The target is the sulfur carrier protein ThiS.

Target sequence: MESQPEHTVWVNGTATSSGPGMSVAELVREMSDRQTGIAVAVNQSVLTRDEWAATILTAGDRVEIVGAVQGG

Starting binder sequence: PSEKTIKAIVKITKKLKKYAEKHPKLEKPYKQFLIFWQNLLEPDGVNIDKVDIDVDDVDKDEFIDVLEEARSRYGGVSPILDKIIDRLLRLPRQ

This is the structural model for those sequences.
Amino acid sequence: MESQPEHTVWVNGTATSSGPGMSVAELVREMSDRQTGIAVAVNQSVLTRDEWAATILTAGDRVEIVGAVQGG
Amino acid sequence: PSEKTIKAIVKITKKLKKYAEKHPKLEKPYKQFLIFWQNLLEPDGVNIDKVDIDVDDVDKDEFIDVLEEARSRYGGVSPILDKIIDRLLRLPRQ
Repeated sequence: MESQPEHTVWVNGTATSSGPGMSVAELVREMSDRQTGIAVAVNQSVLTRDEWAATILTAGDRVEIVGAVQGG
Repeated sequence: PSEKTIKAIVKITKKLKKYAEKHPKLEKPYKQFLIFWQNLLEPDGVNIDKVDIDVDDVDKDEFIDVLEEARSRYGGVSPILDKIIDRLLRLPRQ
């Protein structure tokens, strides 16, 4: 695929639309009540906390977010 | 997590570090193991590298035993952690 309408990324195995230029930090803000106590991996590579804002999601990225669960 | 769980994670991680320091092929998967847990433990005020827990030198057999302990305790927490543990286990078994 040359491109996708609305960037589609996979978050914990679920397809998620992301806007152009969305960072991992922004994704975590949308998906989690917490910004701490979570681990995030993109394409099987675990990110340091400092890498979240600098890592821009691309179509087809596989994101795993572990720890904080919305609920409660 | 409980204080007991935190101490177990820290001790496992430090033992993995002791062996991985001597084996450059393990550096990357070891760092991923460390970062995974460091992120999860950040709210508890834990810096794994700074916790003063006594860890003796770790040989290949103990390294494997520690990884199997981690798999037993934390298998299924995340597919990413499971894959990290698998990567760490592959090298010593060659």

Every structure and binding outcome here comes from computer prediction, with nothing measured in the lab.

## Step 1: A charge at position 40

What happens when the binder takes on Q32I, L40E and V77A? Predicted binding is much weaker, and the complex cannot be modelled reliably. In the starting binder's second helix, Gln32 rests against target Val46 and Leu40 against target Ile38 and Ala39, while Val77 grazes target Val66 from a loop. A charge probably suits Leu40's greasy site poorly, though any of the three mutations could contribute.

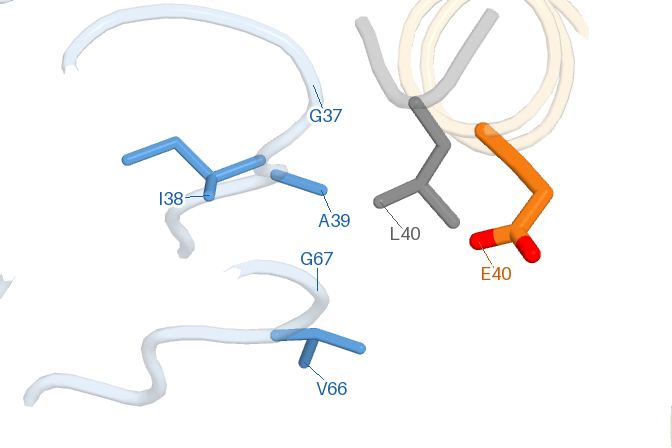
L40E, laid onto the earlier design's pose near target Ile38 and Ala39, with the old side chain gray, the new one orange and target residues blue. In every panel, a dashed line is a polar contact in that particular model; the description keeps to bonds found in a majority of the models.

## Step 2: A longer loop side chain

Does V77L make a difference alone? Predicted binding stays about the same. Leucine only brushes target Val66, as valine did, although binder Leu40 now reaches that residue too. The starting design remains the running best.

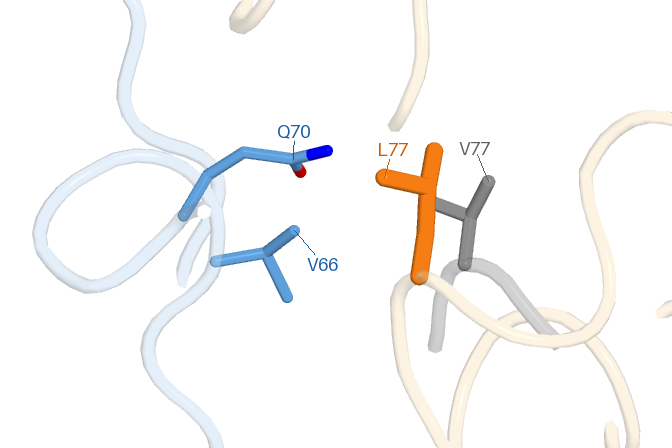
V77L beside target Val66 and Gln70.

## Step 3: Three hydrophobic swaps

How about L40V, V77I and I80M together? The modelled interaction gets far weaker, with no dependable placement for the binder. Ile80, in the binder's fourth helix, had been touching target Ala41, Gln44 and Glu64. All three replacements are hydrophobic, so shape may matter, but there are no trustworthy new contacts to explain the loss.

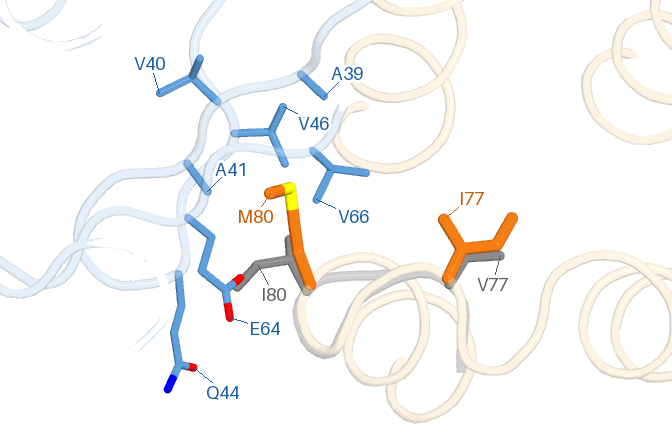
I80M and V77I near target Ala41, Gln44, Glu64 and Val66.

## Step 4: A hydroxyl at position 80

What does I80T do? Predicted binding is stronger. Threonine keeps the contacts with target Ala41 and Gln44, and hydrogen-bonds to target Glu64 through both side chain and backbone. Binder Ser78 leaves target Val66 to bond with Glu64 as well, and binder Pro79 settles against that glutamate.

The likely advantage is that a carboxylate once facing hydrocarbon now has hydrogen-bond donors around it. I80T joins the running best.

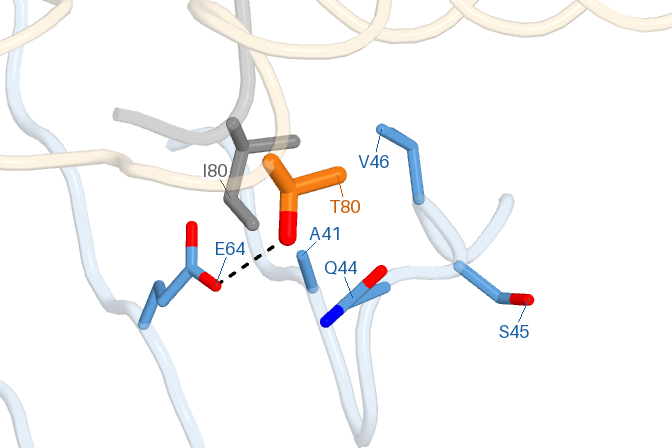
I80T with target Ala41, Gln44 and Glu64.

## Step 5: A ring at position 39

What follows from N39Y in the second helix? The modelled interaction gets weaker. Binder Asn39 touched target Ala39 and hydrogen-bonded to the backbone of target Leu47. Tyrosine loses that bond but reaches target Thr48 and Arg49, with new bonds to the backbones of target Gly37 and Arg49. Binder Pro43 also slips off target Thr36. The compact amide seems to fit better, despite touching less.

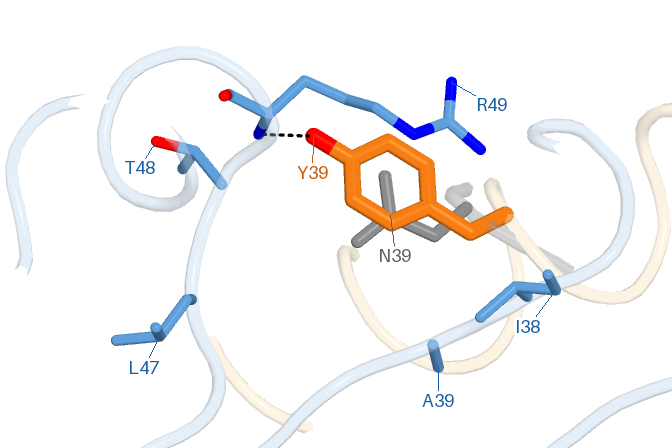
N39Y near target Ala39, Leu47, Thr48 and Arg49.

## Step 6: Positions 32, 40 and 83

How do Q32F, L40M and K83S fare? Predicted binding weakens. Binder Met40 extends to target Gly37 and Val66, but two hydrogen bonds disappear. Binder Phe32 cannot make glutamine's bond to the backbone of target Val46, and binder Ser83 falls short of target Gln44, which lysine had reached. Those losses may outweigh the added packing.

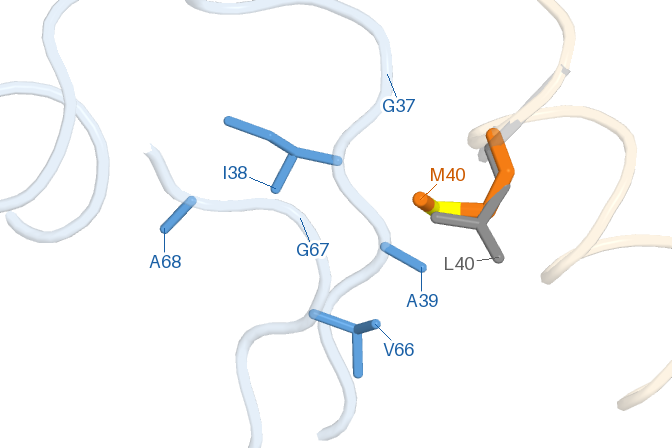
L40M among target Gly37, Ile38, Ala39 and Val66.

## Step 7: Two bulky residues

What if L40Y is paired with P79R? Predicted binding is far weaker, and no convincing complex emerges. Tyrosine might crowd target Ile38 and Ala39, while arginine replaces the rigid proline beside target Glu64. Their effects cannot be separated.

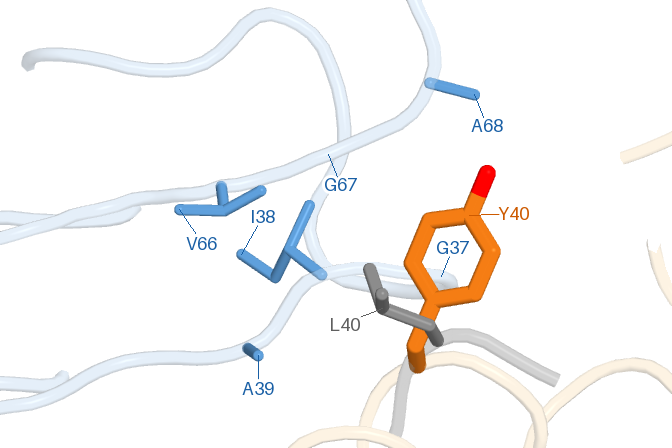
L40Y near target Ile38, Ala39 and Val66.

## Step 8: Hydroxyls on the second helix

What do F36Y and P43T bring? The modelled interaction gets weaker. Binder Phe36 covered target Ala39, Val46 and Val66, and tyrosine keeps only the two valines. Binder Thr43 replaces proline's packing against target Thr36 and Gly37 with hydrogen bonds. One possibility is that tyrosine's hydroxyl sits badly on a nonpolar patch.

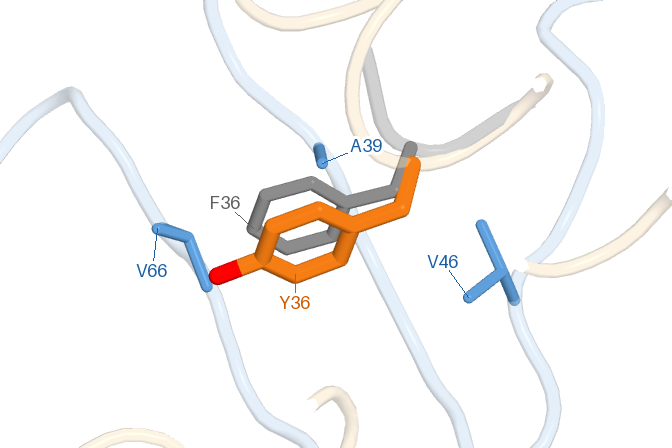
F36Y beside target Ala39, Val46 and Val66.

## Step 9: Rearranging the aromatics

What comes of F36V, E42Y and Y74N? Predicted binding becomes much weaker. Binder Val36 cannot reach target Val66, and Asn74, in the binder's third helix, only skims it where tyrosine made firm contact. Binder Tyr42 gives up glutamate's salt bridge to target Arg49. Lost hydrophobic cover and lost charge pairing could both matter.

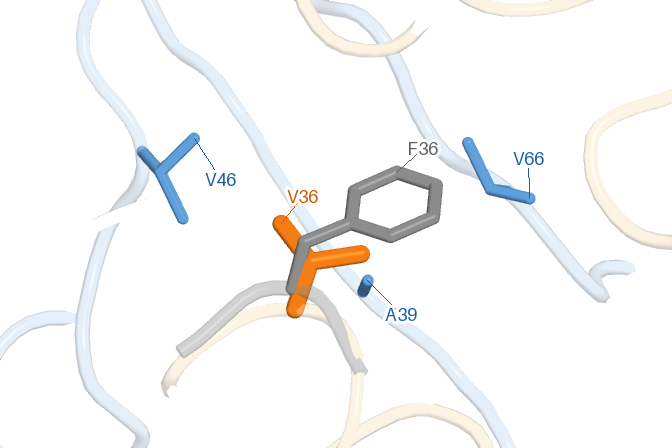
F36V with target Ala39, Val46 and Val66.

## Step 10: Arginine in the loop

How does S78R play out near the acidic target Glu64? The modelled interaction gets far weaker. Arginine forms no salt bridge, lying against target Val66 instead, and serine's hydrogen bond to Glu64 is gone. This suggests that a short, well-placed donor matters more here than an opposite charge.

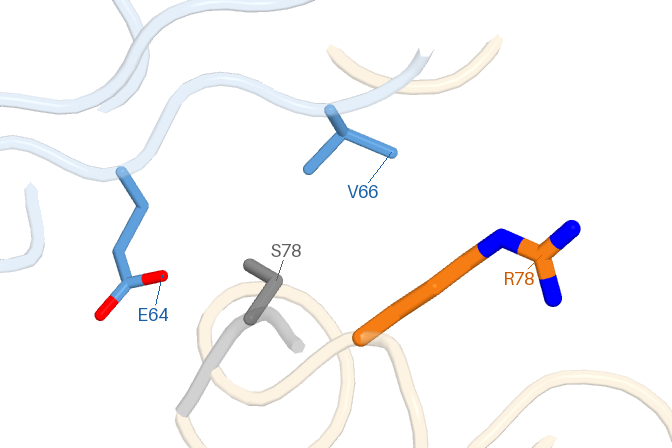
S78R near target Glu64 and Val66.

## Step 11: Moving a negative charge

What happens with N39D and E42L? Predicted binding is weaker. Binder Asp39 takes over the salt bridge to target Arg49 as Leu42 drops out of contact, but it lacks the amide that can donate a bond to target Leu47's backbone. Although new backbone bonds form with target Gly37 and Ile38, binder Phe36 and Pro43 lose contacts, so the rearrangement seems to cost packing too.

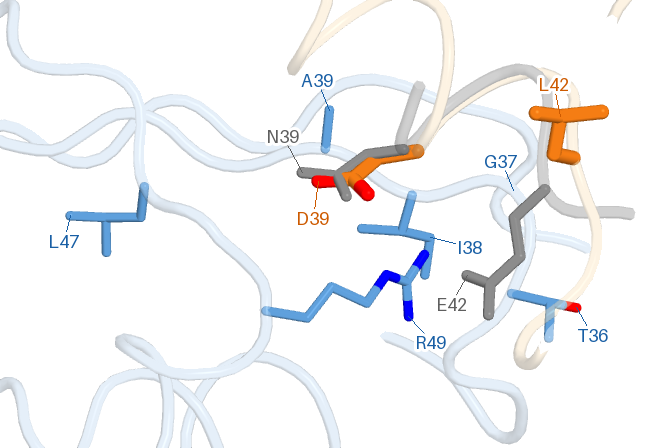
N39D and E42L near target Gly37, Leu47 and Arg49.

## Step 12: Replacing two amides

How does N39Y behave alongside Q32S? The modelled interaction gets weaker. Binder Tyr39 again trades the bond to target Leu47 for one to target Arg49's backbone, and binder Ser32 touches target Val46 without glutamine's hydrogen bond. Since N39Y already hurt alone, serine's share is unclear.

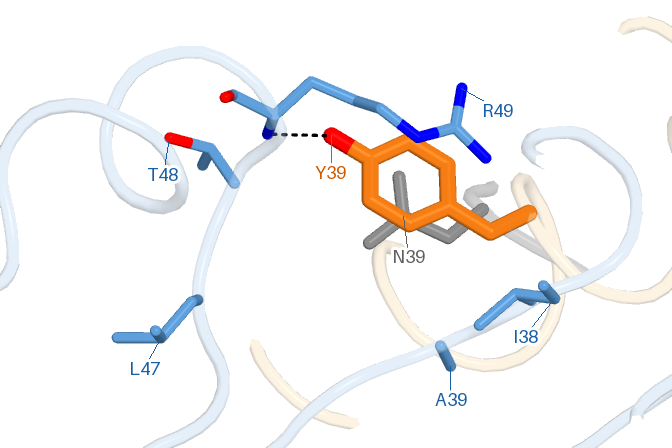
N39Y beside target Leu47, Thr48 and Arg49.

## Step 13: Branching on the second helix

What about the conservative pair I35V and L40I? Predicted binding is stronger, and both enter the running best. Binder Val35 still meets target Val46 and Thr48, and binder Ile40 still meets target Ile38 and Ala39. The fit may be snugger, but unchanged partners neither explain the gain nor show which mutation supplies it.

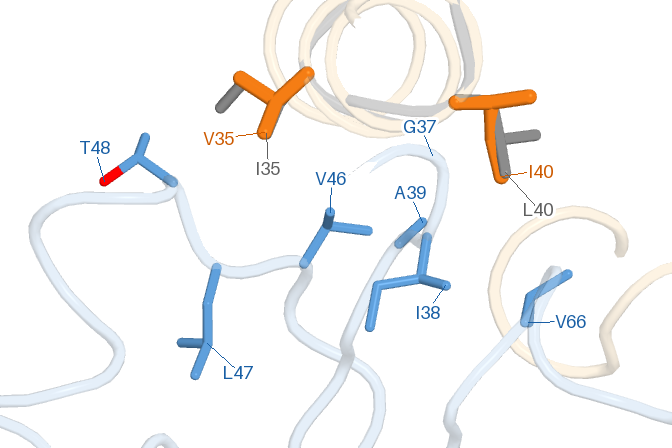
L40I and I35V with target Ile38, Ala39, Val46 and Thr48.

## Step 14: Leucine at 40 and 80

Where do P1M, I40L and T80L lead? The modelled interaction gets much weaker. Binder position 1 stays off the target, and Leu40 keeps the same partners. Binder Leu80 gains target Val46 but loses the hydrogen bonds to target Glu64, from which binder Ser78 and Pro79 also detach. Undoing step 4's network is a plausible cause, though untested alone here.

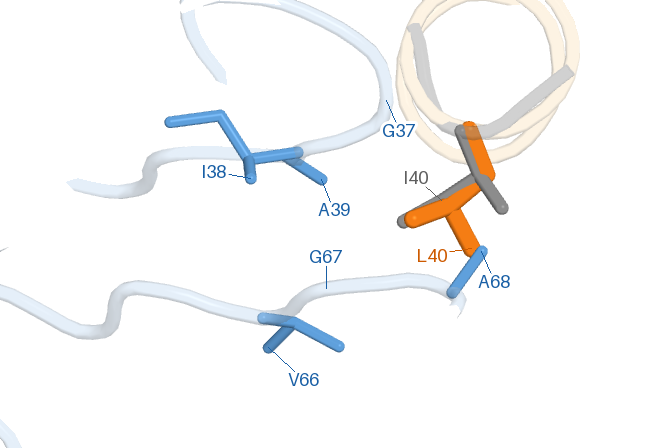
I40L near target Ile38, Ala39 and Val66.

## Step 15: Two prolines and a valine

What do P43G, V77L and P92V do together? Predicted binding gets stronger. Binder Gly43 only grazes target Thr36 and Gly37, where proline made fuller contact, while binder Leu77 now sits firmly against target Val66. Val92, near the binder's end, has no lasting target contact.

Better cover of Val66 may help, but V77L alone made no clear difference in step 2, so the credit stays shared. All three pass into the running best.

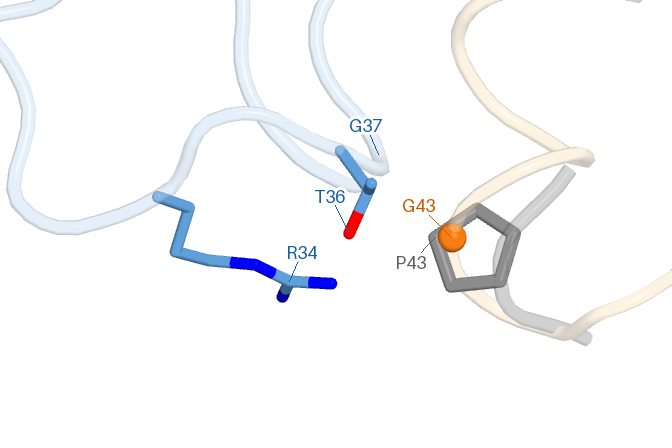
P43G beside target Thr36 and Gly37.

## Step 16: Two threonines and a smaller ring

What is the effect of A8T, V35T and W37F? The modelled interaction is essentially unchanged, so none is kept. Binder Thr35, similar in shape to valine, retains target Val46 and Thr48. Binder Phe37 gains only a glancing contact with target Val69, and binder Thr8 stays off the interface.

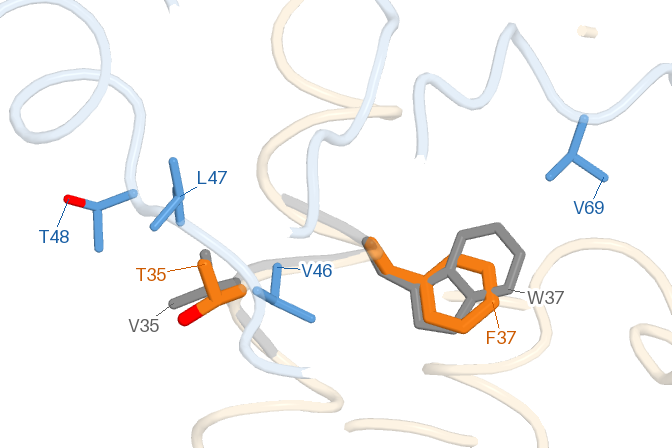
V35T and W37F near target Val46, Thr48 and Val69.

## Step 17: Glycine in the loop

How do I40L, L77I and S78G turn out? Predicted binding is far weaker. Binder Leu40 swaps contact with target Gly67 for Val66, which binder Ile77 also still touches. Binder Gly78 has no hydroxyl, and the bond to target Glu64 vanishes. That echoes step 10, although I40L also featured in step 14's large drop.

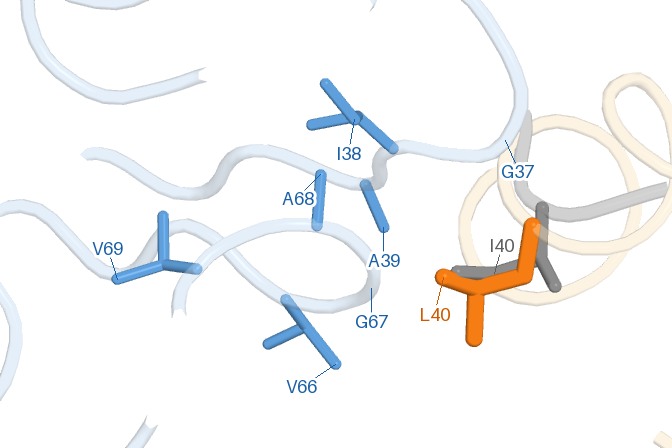
I40L among target Ile38, Ala39, Val66 and Gly67.

## Step 18: Lysine at position 40

What results from P1V, I9L and I40K? The modelled interaction gets much weaker. Neither Val1 nor Leu9 of the binder holds a target contact. Binder Lys40 reaches target Val66 and bonds to target Gly67's backbone, but abandons target Ile38. A charge on this hydrophobic patch is the likeliest problem.

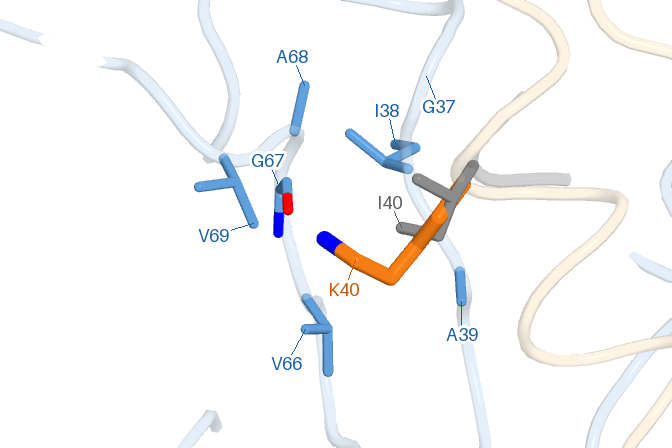
I40K near target Ile38, Val66 and Gly67.

## Step 19: The first helix

Does A8T matter by itself? Predicted binding holds about level. Neither alanine nor threonine engages the target from here, and the running best keeps alanine.

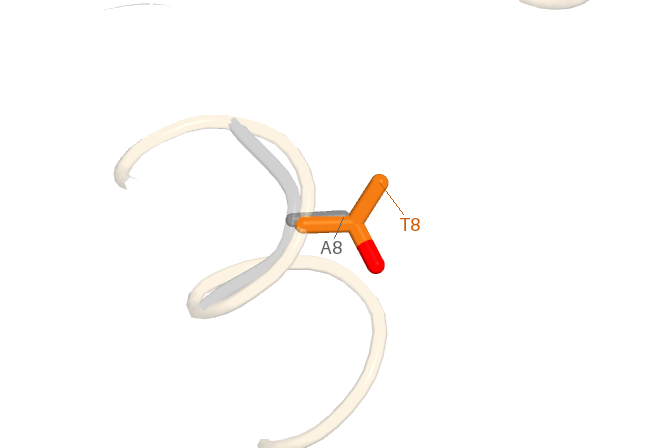
A8T, with no target residue close enough to be drawn.

## What ThiS wants from a binder

The best design comes from step 15 and carries I35V, L40I, P43G, V77L, I80T and P92V. Its interface is confidently modelled, and its predicted binding is far stronger than the starting design's.

Final binder sequence: PSEKTIKAIVKITKKLKKYAEKHPKLEKPYKQFLVFWQNILEGDGVNIDKVDIDVDDVDKDEFIDVLEEARSRYGGLSPTLDKIIDRLLRLVRQ

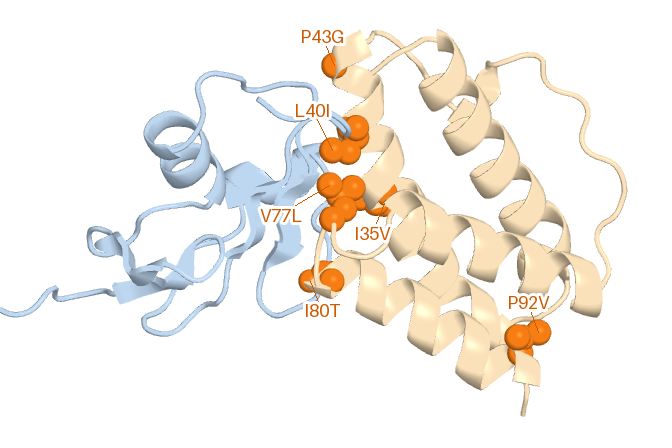
The final complex, with the target pale blue, the binder pale orange and side chains that differ from the start as orange spheres.

The predictions favor hydrophobic cover for target Ile38, Ala39, Val46 and Val66. The binder supplies it with compact Val35, aromatic Phe36, branched Ile40 and the loop's Leu77.

Around that patch, they favor well-placed polar partners. The clearest case is a pair of small hydroxyl residues, binder Ser78 and Thr80, bonding to target Glu64. Binder amides Gln32 and Asn39 bond to the backbones of target Val46 and Leu47, binder Glu42 pairs with target Arg49, and binder Lys83 reaches target Gln44.

Single mutations argue against tyrosine at binder position 39 and arginine at 78. Combined ones also caution against a charge or ring at 40, replacing Phe36, and a large hydrophobic residue at 80. In these models, extra contacts tend not to make up for a lost hydrogen bond to target Glu64 or Leu47.